The site in question on NrdI, the class Ib ribonucleoside-diphosphate reductase assembly flavoprotein from the Terrabacteria group, poses an awkward chemical problem. It is built largely from loops and is rich in asparagine, arginine and other polar residues, with few hydrophobic side chains to bury. A binder has to displace water from these groups and offer something comparable in return.

The target sequence: MNILYISLSGNTKYFISRLTTYFEKERHVRVSSINVKEHPEFTTLDQPFVTFLPAFLKGGNGVNDGYTEILTTILGDYLAYEGNYQHCYGIIGSGNRNFNKQFALTAKQYAKRFDFPYITDFELRGTAHDIPRIADAILTYRNQFCFQTTKE

The starting design, a 91-residue minibinder: MTREEALKELKPLIKKVKKEIKTIKKAVYYQSPDKPNQINITVLMDPDNEEDKNKFFKKADEIDEAFDDTEFIISFEIAPAEDIEEFLKNE

This is the structural model for those sequences.
Amino acid sequence: MNILYISLSGNTKYFISRLTTYFEKERHVRVSSINVKEHPEFTTLDQPFVTFLPAFLKGGNGVNDGYTEILTTILGDYLAYEGNYQHCYGIIGSGNRNFNKQFALTAKQYAKRFDFPYITDFELRGTAHDIPRIADAILTYRNQFCFQTTKE
Amino acid sequence: MTREEALKELKPLIKKVKKEIKTIKKAVYYQSPDKPNQINITVLMDPDNEEDKNKFFKKADEIDEAFDDTEFIISFEIAPAEDIEEFLKNE
Repeated sequence: MNILYISLSGNTKYFISRLTTYFEKERHVRVSSINVKEHPEFTTLDQPFVTFLPAFLKGGNGVNDGYTEILTTILGDYLAYEGNYQHCYGIIGSGNRNFNKQFALTAKQYAKRFDFPYITDFELRGTAHDIPRIADAILTYRNQFCFQTTKE
Repeated sequence: MTREEALKELKPLIKKVKKEIKTIKKAVYYQSPDKPNQINITVLMDPDNEEDKNKFFKKADEIDEAFDDTEFIISFEIAPAEDIEEFLKNE
């Protein structure tokens, strides 16, 4: 199981740590993850992966039309690098629901930009209930992606 | 249990966390707009202090577990302390 993500404040990193433990202990699935913040040199990702993106937007007040991504744009650069996005089977968004239209907006923008599914989302650092829910969603989309590629 | 009663029990727990983790600048309480029984807490602290972040996240799990017998979910995030004025303007 391969995960590409970016984490600035640790909320996403902590969620992925709990998700990794859940996958390994409860589902017997090994997880390999890359935090783009900690890996400034891009690599080619030739295996299926899922990506996680917390929303950081210019003018992030939840009221106005702030839709320009900030602070996390390097994830988009990594996905674009040598066509890495072609192996991504979807994106999981996160953020603060009090920001209304801006909640997980950058993840939805990436889904449109790179033509992969917006799988689901979670609020803030996520809850214990989010872990099995998102694990199931990831496995569903990964299985669909791998089935389509083997059919070819 | 009411939201006011949950806050009365929750605030001393957060005060204790702030006392134990000195890098926490502020905690802001607010309602989840989608989940009426979810209380959200944004904690403003240094994002580069990995030890204190991990300590905080572990304590956040303990606090949420303390409310397992109630209808409330206590959810948390860390926000960077250097962005405190920007965050407070949107409060």

All structures and outcomes here come from computation, and none has been measured in the laboratory. Each step makes a mutation in the reference, meaning the best design so far.

## Step 1: E50M

Binder E50, in helix 2, only grazes target K13, and here it becomes methionine. Predicted binding is much weaker, and the starting design remains the reference. The model cannot place the variant reliably, so there are no new contacts to interpret. Losing a negative charge near the lysine may matter, but so slight a contact hardly explains so large an effect.

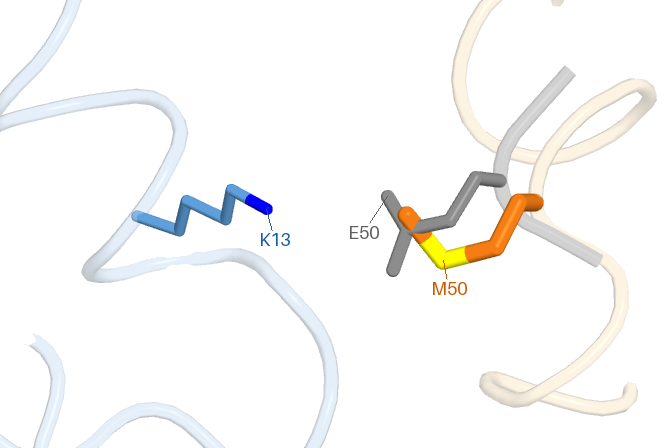
E50M beside target K13, with the old side chain in gray, the new one in orange and the target in blue. Only one of the repeated predictions is pictured each time, with dashes for its possible hydrogen bonds; a bond that most other predictions lack is treated as absent in the text.

## Step 2: K53S

A turn along the same helix, K53 brushes target L8, S9 and G10. Shortening it to serine leaves the ranking about the same, and the mutation is not kept. The serine makes no lasting contact, while binder P47 settles against target S9 and binder D48 forms a salt bridge with target K37. These gains may offset whatever the lysine contributes.

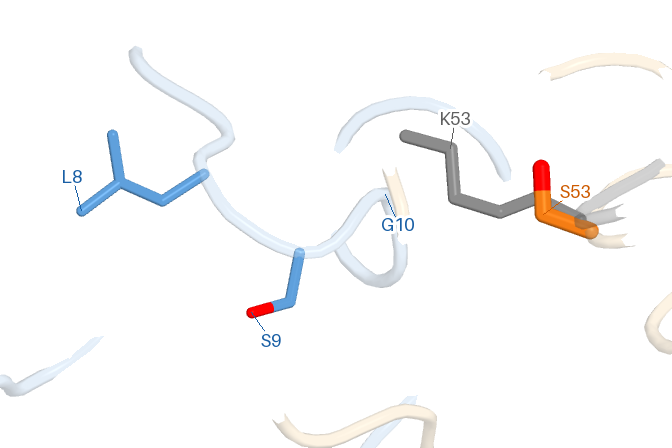
K53S with target L8, S9 and G10.

## Step 3: Y30I

Isoleucine replaces Y30 of strand 1, which hydrogen-bonds to target N96 and lies against both N96 and N98. The variant ranks worse and is set aside. Its docking is uncertain, but isoleucine has neither a hydroxyl nor a flat ring, and both plausibly suit a surface made of asparagine amides.

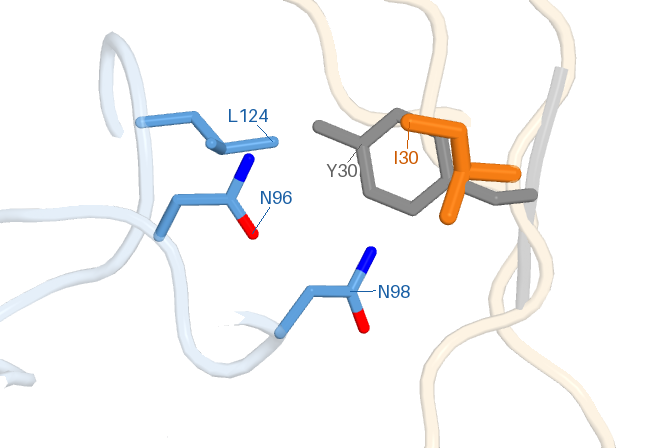
Y30I among target N96, N98 and L124.

## Step 4: F57L

F57 projects from helix 2 onto target G10, N11, Y14 and R125. With leucine in its place, the design is far less likely to bind, by the model, so phenylalanine stays. No dependable complex emerges. Because leucine is also hydrophobic, the likely requirement is the breadth of the ring, which can reach across this whole patch.

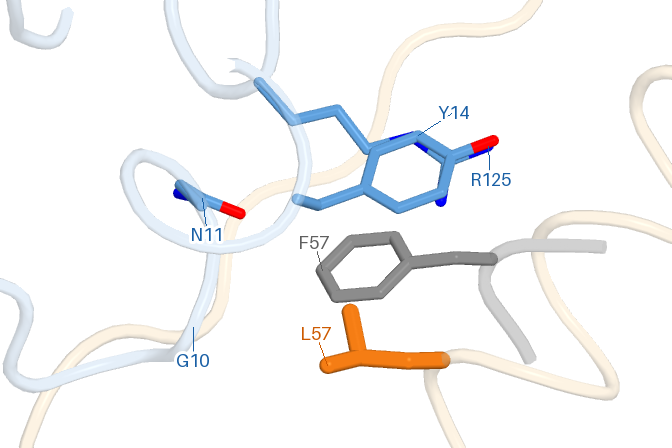
F57L with target G10, N11, Y14 and R125.

## Step 5: D61R

This mutation reverses the charge of D61 in helix 2, which rests on target Y14, hydrogen-bonds to it and forms a salt bridge with target R125. The modelled interaction gets much weaker, and the reference is unchanged. The variant has no trustworthy placement. Presumably an arginine facing R125 turns attraction into repulsion and also disturbs the bond to Y14.

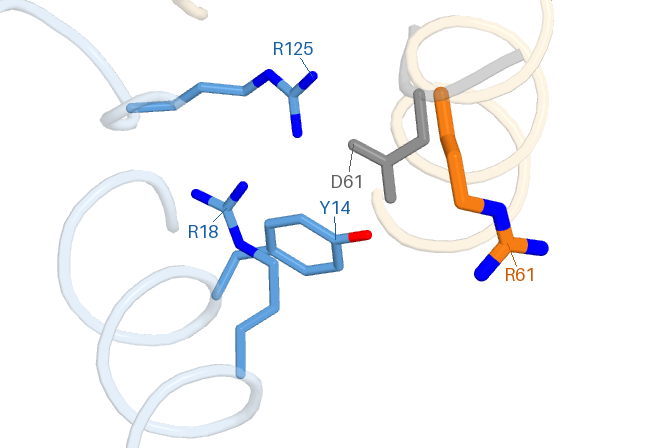
D61R laid onto the earlier design's pose, near target Y14, R18 and R125.

## Step 6: E77I

On strand 3, E77 leans against target L124 and is exchanged for isoleucine. The design ranks far lower and is dropped. A hydrophobic partner for leucine looks reasonable, yet the model finds no convincing arrangement. The contact with L124 alone does not explain this, and glutamate's polar tip or unbranched shape may be what counts.

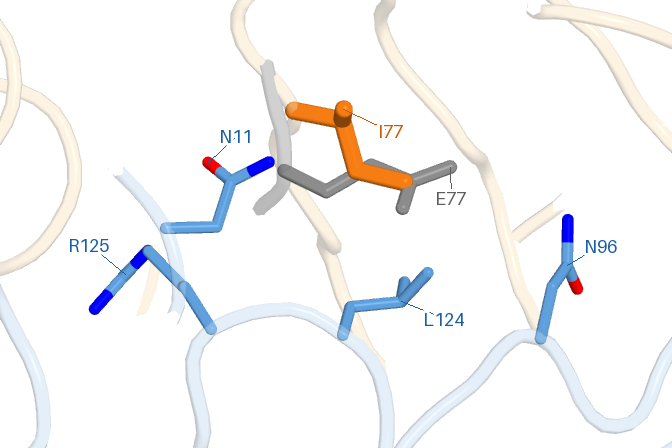
E77I with target N11, N96, L124 and R125.

## Step 7: E77W

The same glutamate next to target L124 now becomes tryptophan. Predicted binding is weaker, though the fall is smaller than with isoleucine, and E77 is retained. Again the bound geometry is unresolved. Hydrophobic side chains of quite different shapes both lose ground, which suggests that extra nonpolar surface is of little use here.

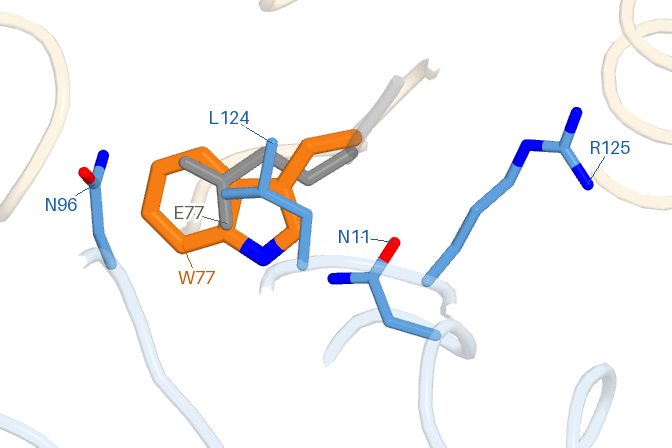
E77W with target N11, N96, L124 and R125.

## Step 8: P47V

P47 sits in a binder loop, in only marginal contact with target L8 and S9, and is replaced by valine. The variant ranks far better and becomes the reference. V47 now sits against target S9. Proline restricts the backbone, so removing it may let the loop fit the target more closely, although the visible change is modest for such a gain.

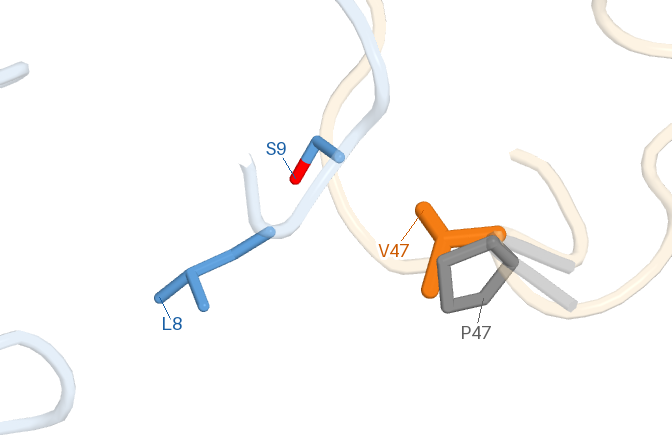
P47V beside target L8 and S9.

## Step 9: E77D

In the new reference, binder E77 hydrogen-bonds to target N96 as well as touching L124. Aspartate keeps its charge but is a methylene shorter. The modelled interaction gets much weaker, so the mutation is discarded. D77 still meets L124 but no longer bonds to N96. Binder F76 also loses its packing against target R125, while binder N40 gains a hydrogen bond to target E123. Charge alone appears insufficient, and reach probably matters too.

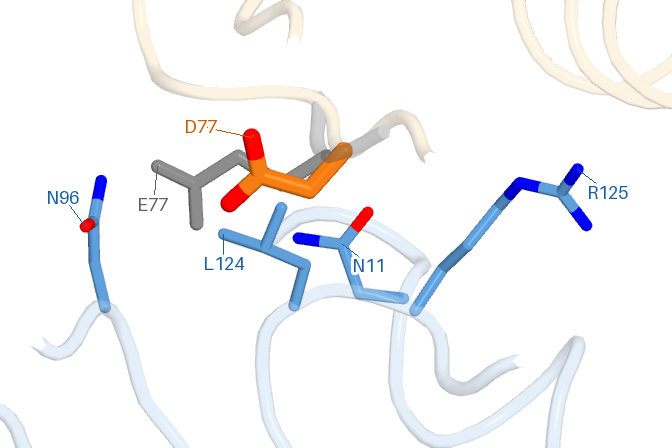
E77D with target N11, N96, L124 and R125.

## Step 10: E77Y

Tyrosine takes the place of E77, with its bond to target N96 and its contact with L124. This design ranks far below the reference and is not kept. The ring lies against target N11 and L124, and binder K53 gains a hydrogen bond to the backbone of target S9, but the N96 bond is gone. Added packing apparently cannot substitute for a flexible acidic side chain.

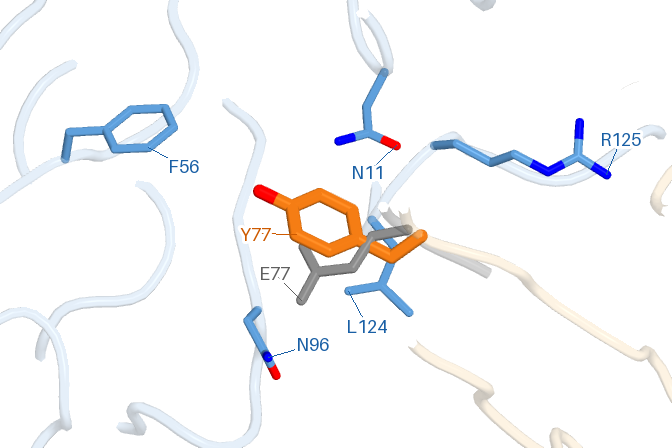
E77Y with target N11, F56, N96, L124 and R125.

## Step 11: F76K

Binder F76, also on strand 3, makes a backbone-to-backbone hydrogen bond with target R125 and rests against that residue. Changing it to lysine makes predicted binding much weaker, and the reference stands. The complex cannot be modelled with confidence. Lysine could in principle keep the backbone bond, so the likelier causes are the missing ring and a positive charge beside the arginine.

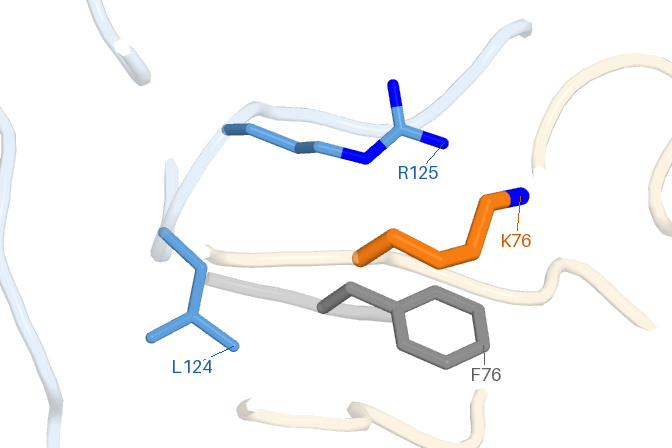
F76K beside target L124 and R125.

## Step 12: I78W

Further along the strand, I78 has a backbone hydrogen bond with target N11 and is enlarged to tryptophan. By the model, the variant is far less likely to bind, and isoleucine stays. There is no reliable structure to inspect. The bulky indole may shift the strand or crowd its neighbours, since even a backbone contact depends on the side chain fitting.

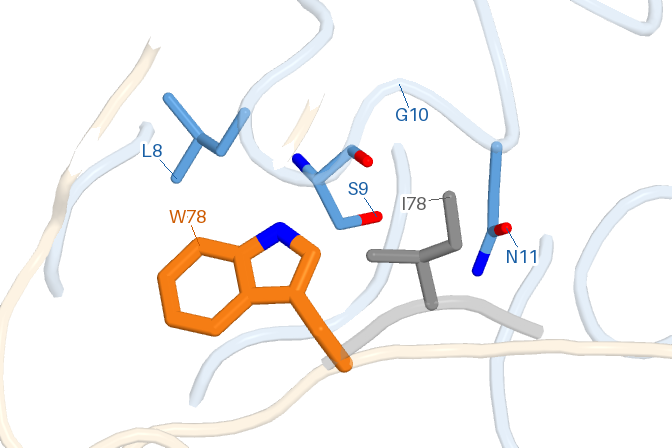
I78W with target L8, S9, G10 and N11.

## Step 13: E77T

Threonine offers a small polar alternative to binder E77, which touches target L124 and bonds to N96. It ranks far worse and is not carried forward. Its placement is uncertain, but threonine is short, branched and neutral. Taken with the other replacements, this suggests that the position needs glutamate's length and charge together.

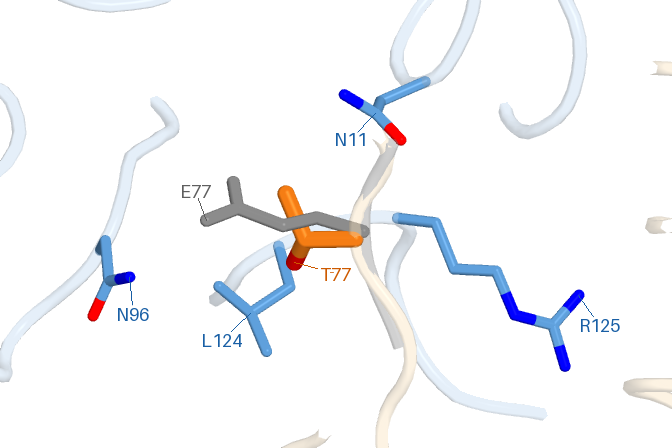
E77T laid onto the earlier design's pose, near target N11, N96, L124 and R125.

## Step 14: D34G

D34, in a binder loop, lies against target R97 and forms a salt bridge with it. Glycine removes the side chain altogether. Predicted binding is stronger, and D34G joins P47V in the reference.

G34 has no persistent target contact, but binder K35 now pairs with target E123, despite coming near the like-charged target R97, and binder D61 gains a salt bridge to target R18. Binder F87 loses contact with target F99, and binder E77 loses its bond to target N96, so that bond is probably not the whole reason glutamate is preferred. Glycine may free the loop to adopt a better overall arrangement.

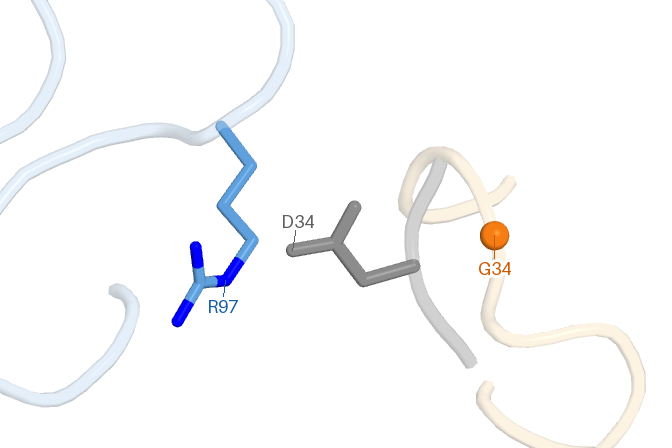
D34G beside target R97.

## Step 15: D64E

D64 in helix 2 just reaches target A128, and glutamate lengthens it without changing its charge. The design ranks higher and becomes the reference. E64 forms a salt bridge with target R125 and rests on T127. Binder F57 gains a backbone hydrogen bond with R125, while binder I73 gives up its contact with T127. The extra methylene probably brings the carboxylate within range of the arginine.

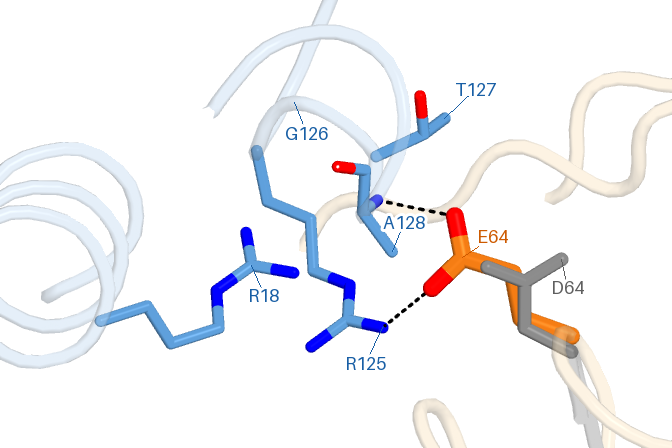
D64E with target R18, R125, G126, T127 and A128.

## Step 16: Q31D

Binder loop residue Q31, which has a backbone hydrogen bond with target N98, becomes aspartate. The modelled interaction is essentially unchanged, and the reference keeps glutamine. D31 makes the same bond, consistent with a contact that depends little on which of these side chains is present.

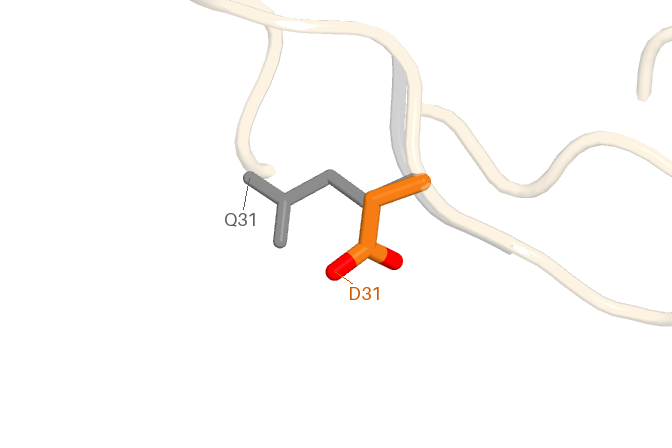
Q31D, with no target residue near enough to be drawn.

## Step 17: D61Y

Binder D61 now forms salt bridges with target R18 and R125, besides touching and hydrogen-bonding to Y14. Tyrosine in its place ranks far lower and is rejected. Y61 lies against R18 but makes none of those polar interactions. Binder F57 also loses its contact with target N11 and its backbone bond with R125. Binder E64 pairs with R18, and binder I73 meets target T127 and H129, evidently without compensating. As with arginine, the likely problem is a large side chain where a compact acid fits.

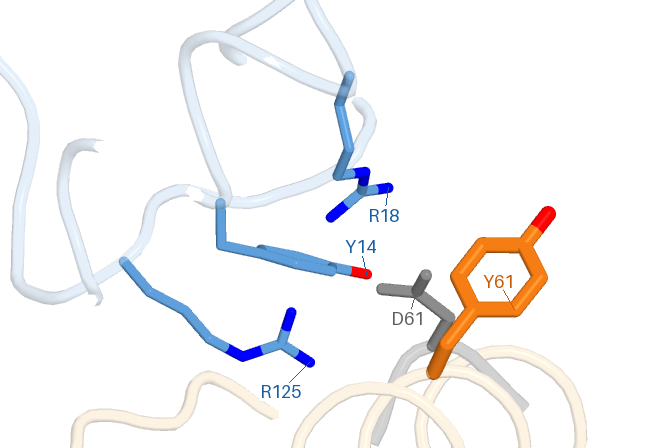
D61Y with target Y14, R18 and R125.

## What the target favors

The best design is D34G+P47V+D64E, which ranks far above the start and has a confidently predicted interface.

Its sequence: MTREEALKELKPLIKKVKKEIKTIKKAVYYQSPGKPNQINITVLMDVDNEEDKNKFFKKADEIEEAFDDTEFIISFEIAPAEDIEEFLKNE

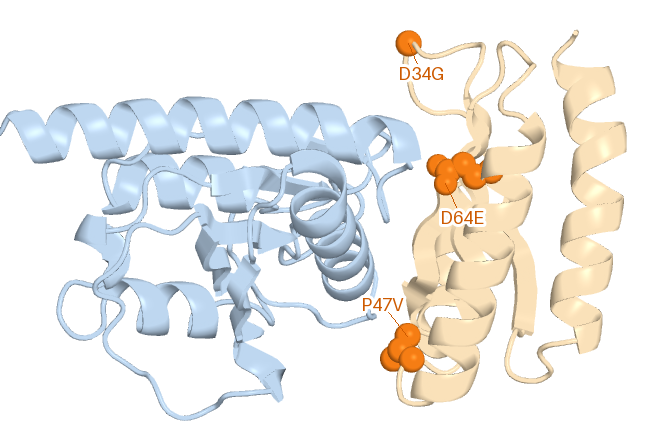
The whole final complex, with the target in pale blue, the binder in pale orange and the side chains that differ from the start as orange spheres.

The predictions favor a binder organized around target R125 and its neighbours Y14 and R18. Helix 2 supplies an aromatic ring at 57, a short acid at 61 and a longer acid at 64. Strand 3 provides backbone hydrogen bonds to target R125 and N11, and does best with phenylalanine at 76, glutamate at 77 and isoleucine at 78. Binder Y30 suits target N96 and N98, while polar binder residues S32, K35 and Q38 engage target E123.

In the binder's loops, the model prefers valine to proline at 47 and glycine to aspartate at 34, and it tolerates the changes tried at 31 and 53. It disfavors positive charge at 61 or 76, a bulky ring at 61 or 78, aliphatic replacements at 30 and 57, methionine at 50, and every tested substitute for E77.